# Residue-level determinants of a modelled two-helix minibinder interface with a YraN family protein

The target is a YraN family protein from Paenibacillus.

Target sequence: MTKSRKAAGTEGERLAQEHLALYGYEILDVNWRCKAGELDIVAKKDGTLIFVEVRARTASSMHAFGAPQESVDYRKRMKLRRLAEIYLLQTGRSGVPVRFDVIAVTLASIGGASDIRHIQNAL

Starting binder sequence: NIRAFEKFFRKKARKFIKVYRKLRKKLKRSGGSKKDRRQLSNFRKKLRKFQKKFRKELKEEAQ

This is the structural model for those sequences.
Amino acid sequence: MTKSRKAAGTEGERLAQEHLALYGYEILDVNWRCKAGELDIVAKKDGTLIFVEVRARTASSMHAFGAPQESVDYRKRMKLRRLAEIYLLQTGRSGVPVRFDVIAVTLASIGGASDIRHIQNAL
Amino acid sequence: NIRAFEKFFRKKARKFIKVYRKLRKKLKRSGGSKKDRRQLSNFRKKLRKFQKKFRKELKEEAQ
Repeated sequence: MTKSRKAAGTEGERLAQEHLALYGYEILDVNWRCKAGELDIVAKKDGTLIFVEVRARTASSMHAFGAPQESVDYRKRMKLRRLAEIYLLQTGRSGVPVRFDVIAVTLASIGGASDIRHIQNAL
Repeated sequence: NIRAFEKFFRKKARKFIKVYRKLRKKLKRSGGSKKDRRQLSNFRKKLRKFQKKFRKELKEEAQ
């Protein structure tokens, strides 16, 4: 892992968490891990569990590569669904409605975010 | 200024997130004690009031 990618990812996750808390979500877990992998954010709103993938980029990398990727590829979708099932079993929440979201964060050079896009039902 | 408004609420949201997660961990370690369940429930009410305040003020700033 490069240091700039780790720093952007950490700030992106913090900003995503703040966004969720402001917009009516309860944050249940962050960086939840099991043998099969990890989940960035697990949140709850209106009786639904929401598994949130965070994508963060600096404004300079946006110019080089375009906008942050907001879709989730097939293999990542399958992994996220498997991780979600494990989470539901381990926390005793089987049968609770689930949703998968992406939060794409564009980081400002002066700190914070120049843009936050919350894509609901991204899977 | 909308950026100053959002920065203020984000700072408070970060504090709520930290406390909420701490209370959830405490509840899990205690095996779900009545004291810890009550403490978490009381904090959840405060969080909902904060979220409602943010949404109300956001609407007022957006005009």

Every effect on binding reported here, like every structure and contact, comes from a structure prediction model and not from a laboratory test.

## Helix 1 along L22 and the I27–V30 strand

The first candidate carried F to M at position 9, in the binder's helix 1. It was computed to be unfavorable, so the starting design remained the baseline. F9 had made only a marginal contact with the target's L22, and M9 did the same. A like-charge approach between the binder's R55 and the target's K45 also disappeared, which should not have hurt. The contacts therefore do not explain the result.

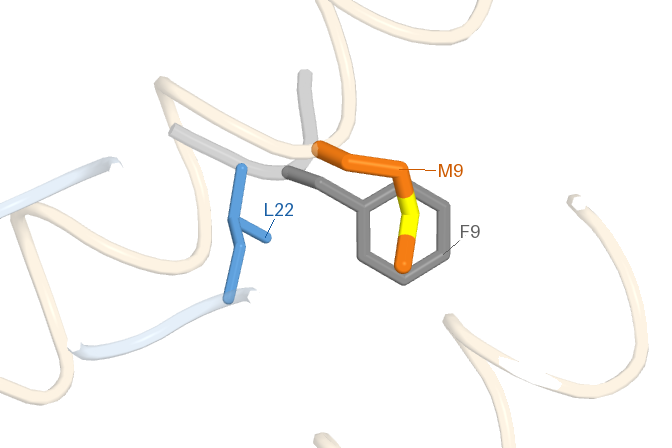
Close-up of F to M at position 9, with the old side chain in gray, the new one in orange and the target's L22 in blue. Throughout, dashed lines are the polar contacts of just the one model drawn; a bond that most other predictions lack is treated as absent in the text.

The second candidate combined R to V at position 21 with R to L at position 24, both on helix 1. By the model it was more likely to bind than the baseline, and both mutations were carried forward. R21 had rested against the target's V30, and V21 kept that contact. R24 had bonded to the backbone of L28 while sitting near the target's R93, a like charge; L24 instead packed against I27 and L28. Elsewhere, the binder's K28 gained a salt bridge with the target's D29, while R10 lost one with E18. Nonpolar side chains probably suit this nonpolar strand better than arginines, though the two mutations were not separated.

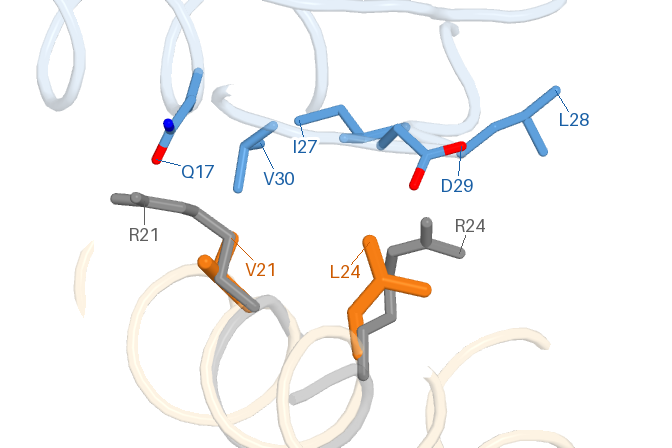
Close-up of R to V at position 21 and R to L at position 24, the old binder laid onto the new pose, with the target's Q17, I27, L28, D29 and V30.

## Helix 2 at G24 and the flanks of helix 1

Q to H at position 51, in helix 2, was tested next. The model computed essentially no change, and the baseline kept Q51. The glutamine side chain had bonded to the backbone of the target's A21 and Y25; the histidine bonded to the backbone of L22 and G24 and packed against Y23 and G24. Both side chains are polar and both found backbone partners, which may be why the exchange came out neutral.

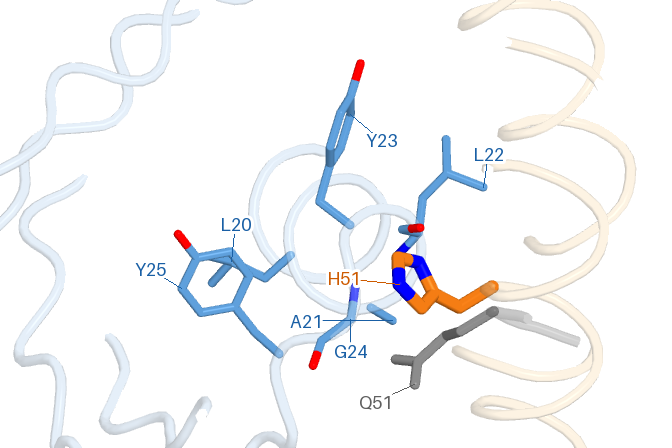
Close-up of Q to H at position 51, with the target's L20, A21, L22, Y23, G24 and Y25.

Another candidate paired E to W at position 6 with L to F at position 24, both on helix 1. It was computed to be strongly unfavorable and was not kept. In the baseline, E6 bonded to the target's Y23 and L24 packed against I27 and L28. The model gave no reliable placement for the double mutant, so its new contacts cannot be read. Extra aromatic bulk may have fitted poorly at one or both sites, but the pair does not show which.

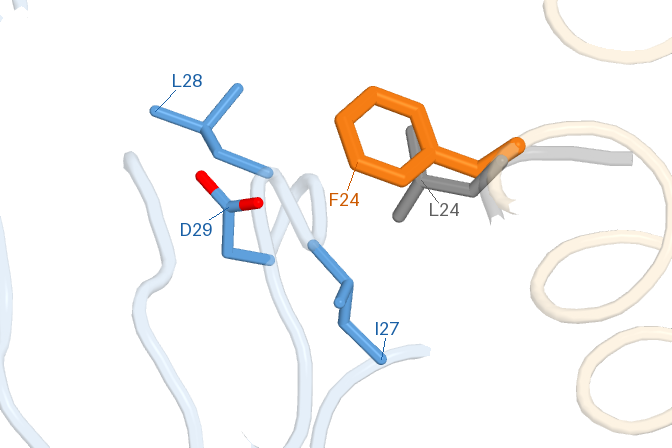
Close-up of L to F at position 24, the variant laid onto the earlier design's pose, with the target's I27, L28 and D29.

S to T at position 33 changed the loop between the helices. This candidate was, by the model, about as likely to bind as the baseline, which stayed as it was. Neither the serine nor the threonine held a lasting contact with the target, so a small polar exchange there had little to alter.

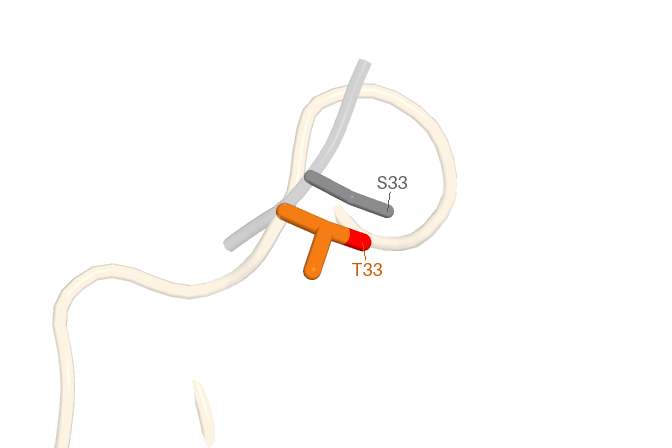
Close-up of S to T at position 33, where no target residue is close enough to be drawn.

One candidate joined E to Q at position 6 with R to E at position 14, both on helix 1. It was less likely to bind, by the model, and the baseline was retained. Q6 no longer held the bond that E6 had made to the target's Y23. R14 had formed a salt bridge with the target's E18, although it also lay near the target's own R14. E14 reversed that pattern, pairing with the target's R14 but facing E18 with a like charge. That repulsion is a plausible cost, yet the loss at position 6 may have contributed too.

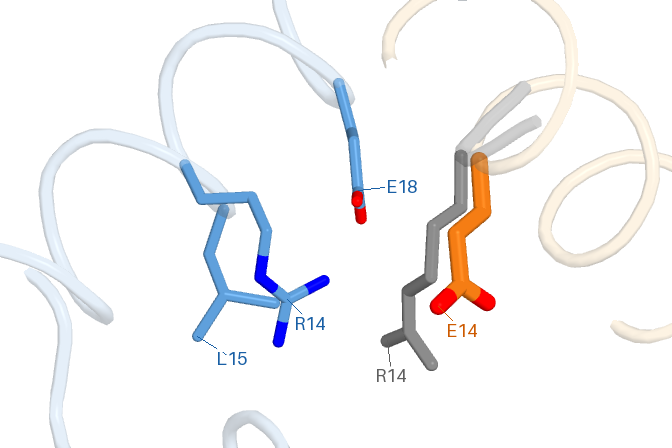
Close-up of R to E at position 14, with the target's R14, L15 and E18.

## The helix 1 core and its helix 2 partners

I to V at position 17, in the middle of helix 1, was computed to be favorable and entered the baseline. I17 had packed against the target's Q17, E18 and A21; V17 kept the first two and gave up A21. In return, the binder's R10 touched I116 and A13 touched L22. The shorter side chain may have let its neighbors settle closer, though this is only an inference from those gains.

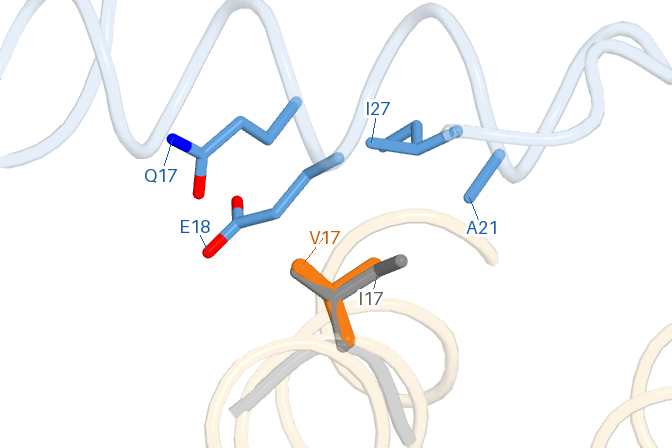
Close-up of I to V at position 17, with the target's Q17, E18, A21 and I27.

Y to F at position 20, on helix 1, was then combined with Q to Y at position 51, on helix 2. The model computed a large unfavorable effect, and neither mutation was kept. Y20 had bonded to the backbone of the target's I27 and packed against its side chain; F20 kept only the packing. Y51 packed against L22, Y23 and G24 but lost both backbone bonds that Q51 had made. Losing polar contacts at two sites probably mattered, with the share of each unknown.

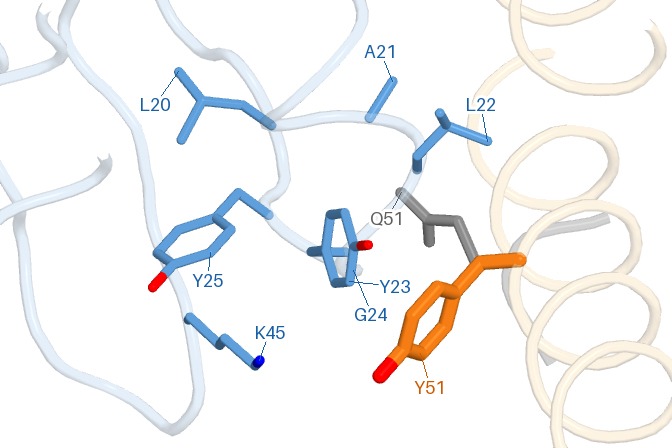
Close-up of Q to Y at position 51, with the target's L20, A21, L22, Y23, G24, Y25 and K45.

Q to H at position 51 returned together with F to Y at position 54, one turn further along helix 2. This candidate was less likely to bind, by the model, and the baseline again stood. H51 bonded to the backbone of the target's L22 and G24. F54 had packed against L22 and Y23, whereas Y54 touched only L22. The added hydroxyl may be unwelcome at this nonpolar contact, but this pair alone could not settle which mutation was responsible.

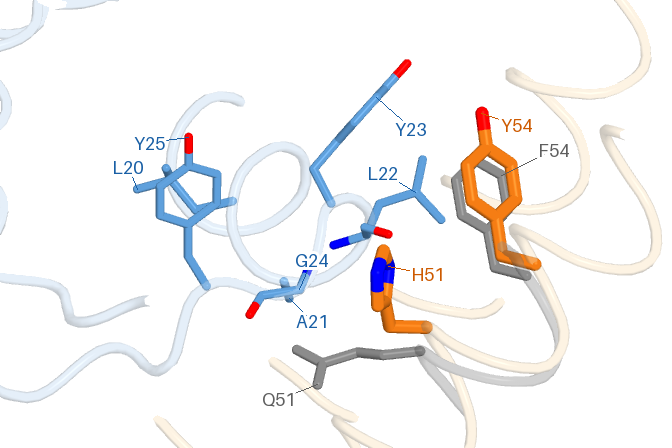
Close-up of Q to H at position 51 and F to Y at position 54, with the target's L20, A21, L22, Y23, G24 and Y25.

## Long and short side chains on helix 1

R to A at position 10 and L to K at position 24 were introduced together on helix 1. The result was computed to be strongly unfavorable, and both were dropped. R10 had packed against the target's L22 and I116, and L24 against I27 and L28. No dependable placement was predicted for the mutant, so neither new contact can be described. Shortening one side chain and charging the other both plausibly removed nonpolar contact, but the effects remain entangled.

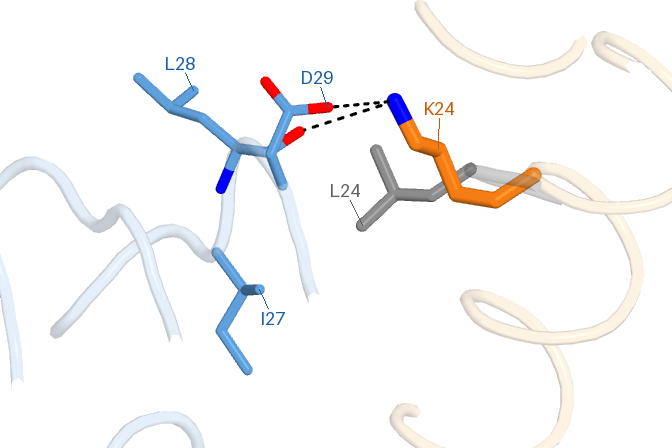
Close-up of L to K at position 24, with the target's I27, L28 and D29.

F to V at position 9 was an unfavorable mutation according to the model, and F9 stayed in the baseline. The phenylalanine had packed against the target's L22; the valine only grazed it. The smaller side chain probably covers too little of that leucine.

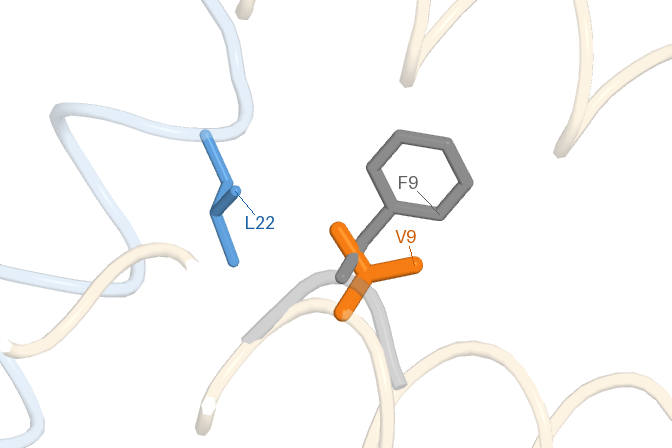
Close-up of F to V at position 9, with the target's L22.

## Helix 2 over L22, Y23 and G24

Q to H at position 51 was also examined alone on the baseline carrying V17. Here it was computed to be favorable, and H51 was carried forward. The local exchange matched the earlier one: backbone bonds to the target's A21 and Y25 gave way to bonds to L22 and G24, with packing on Y23 and G24. The binder's K25 also gained contact with V30, while R10 and A13 lost L22. These contacts do not clearly explain why the mutation helped now and was neutral before. The result does, however, point to F to Y at position 54 as the harmful part of the earlier pair.

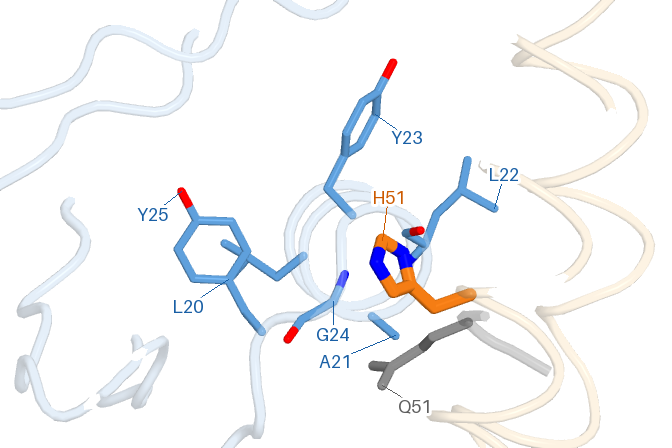
Close-up of Q to H at position 51, with the target's L20, A21, L22, Y23, G24 and Y25.

F to M at position 9 was paired with K to E at position 49, on helix 2. The candidate was computed to be neither favorable nor unfavorable, and the baseline did not change. M9 packed against the target's L22 as F9 had, and position 49 had no lasting target contact with either residue. That continuity fits the neutral outcome, although the pair cannot exclude two small effects that cancel.

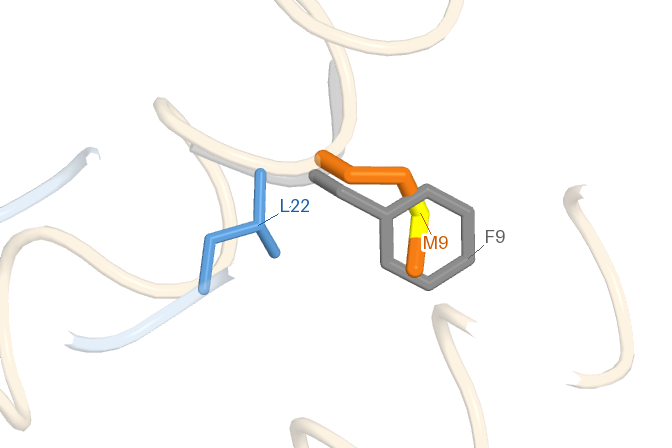
Close-up of F to M at position 9, with the target's L22.

V to L at position 17 and F to V at position 54 altered both helices at once. This candidate was far less likely to bind, by the model, and was set aside. L17 added the target's A21 to the contacts with Q17 and E18 that V17 already had. V54 kept L22 but lost Y23, and H51 lost its bond to the backbone of L22. The smaller side chain at position 54 is a plausible weakness, but the pair does not isolate it.

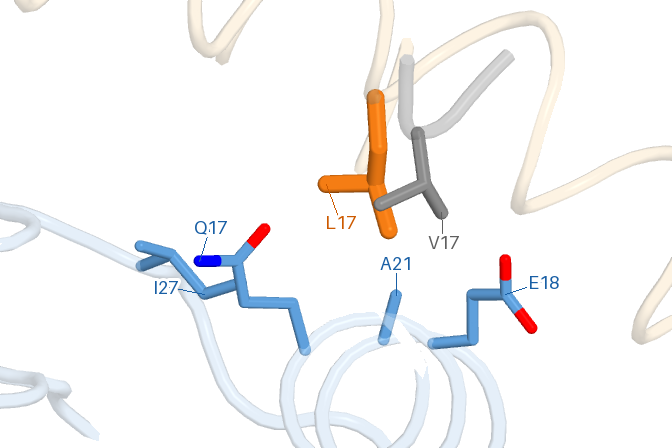
Close-up of V to L at position 17, with the target's Q17, E18, A21 and I27.

F to A at position 54, made alone, was computed to be strongly unfavorable, so F54 remained in place. A54 scarcely reached the target's L22 and lost Y23 altogether. The binder's F9 also lost its packing on L22, and R10 its contact with E18. Removing the large aromatic side chain probably left this nonpolar patch poorly covered.

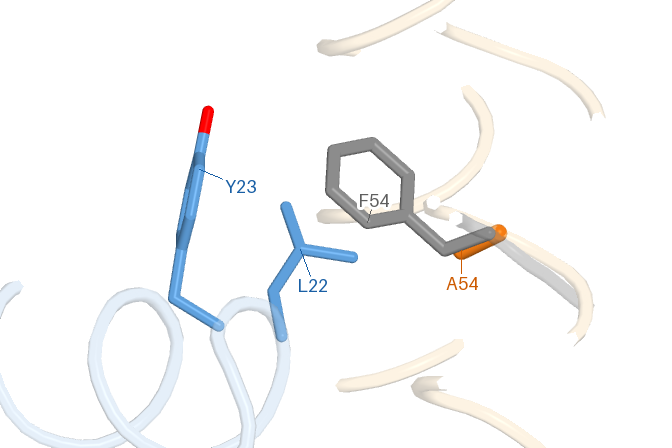
Close-up of F to A at position 54, with the target's L22 and Y23.

## The N-terminal segment and the A113–I116 strand

K to R at position 7, on helix 1, was combined with F to L at position 50, on helix 2. By the model this candidate was more likely to bind, and both mutations joined the baseline. K7 had bonded to the backbone of the target's A113, which R7 only brushed. L50 packed against L22, as F50 had. Meanwhile, the binder's I2 gained packing on A113 and I116, and R10 gained a bond to H19. The added nonpolar contact at I2 may have helped, but the gain cannot be assigned to either mutation.

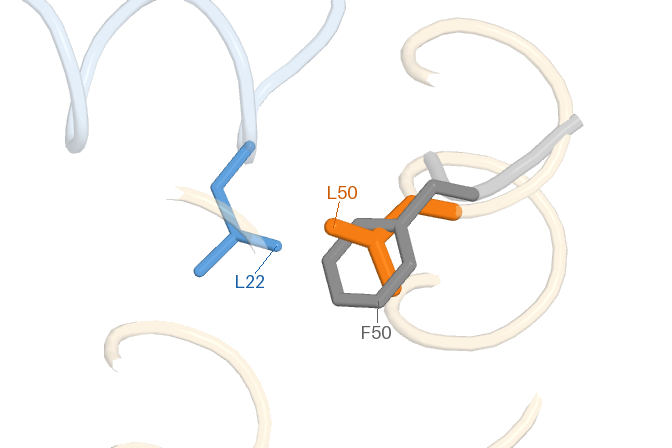
Close-up of F to L at position 50, with the target's L22.

N to T at position 1 accompanied A to H at position 13, on helix 1. The pair was computed to be strongly unfavorable, and the baseline was left unchanged. N1 had used its backbone to bond with the target's D115, a contact T1 lacked. H13 bonded to the backbone of E18 and packed against A21 and L22, where A13 had barely met E18. The binder's pose shifted, however, and I2 lost A113 and I116. The larger side chain at position 13 may have forced that shift, though position 1 changed as well.

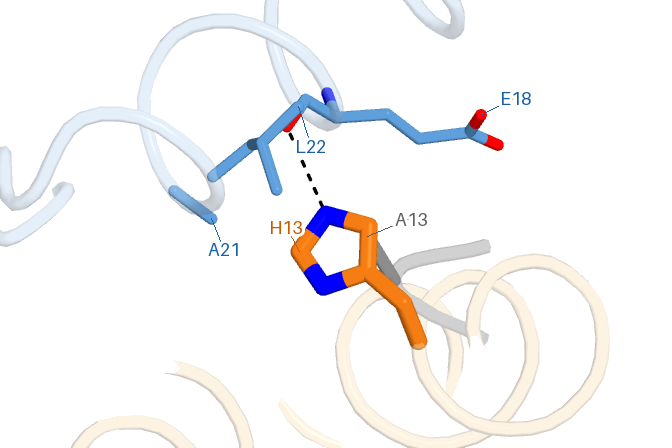
Close-up of A to H at position 13, with the target's E18, A21 and L22.

The overall best design was therefore the baseline carrying R7, V17, V21, L24, L50 and H51. It was computed to be far more favorable than the starting design.

Best binder sequence: NIRAFERFFRKKARKFVKVYVKLLKKLKRSGGSKKDRRQLSNFRKKLRKLHKKFRKELKEEAQ

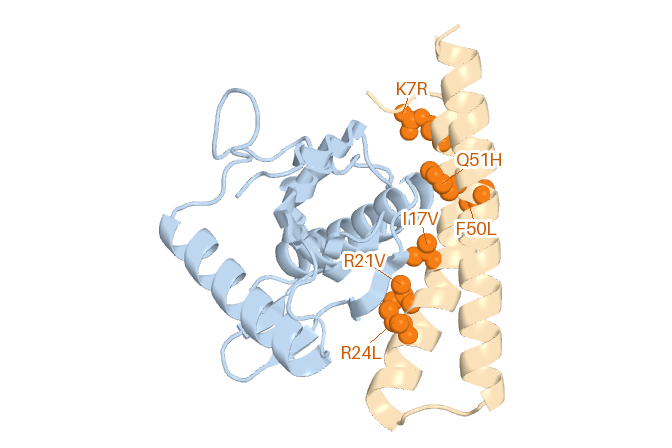
The whole final complex, with the target in pale blue, the binder in pale orange and the side chains that differ from the start as orange spheres.

## What this target wants from a binder

The predictions favored a nonpolar face on helix 1 against the target's I27–V30 strand. V21 and L24 supplied it, and Y20 added a side-chain bond to the backbone of I27. V17 was preferred to I17; L17 was tested only alongside a harmful class of change at position 54, so its own effect is unresolved.

On helix 2, F54 was the clearest requirement. Alanine alone was strongly unfavorable, tyrosine was unfavorable beside an otherwise helpful H51, and valine failed in a pair. A large, wholly nonpolar aromatic residue is the predicted choice over L22 and Y23. Position 51 favored a polar side chain able to bond to the backbone near G24, with histidine at least matching glutamine. L50 was acceptable against L22, while F9 was safer than valine; methionine there gave mixed results.

Charge should complement the target: R14 faced E11 and E18, R44 and R48 faced E26, and K28 faced D29. An acid at position 14 is best avoided, with the caution that it was tested only in a pair. The predictions also favor keeping N1, I2 and the small A13, whose surroundings were disturbed when positions 1 and 13 changed together.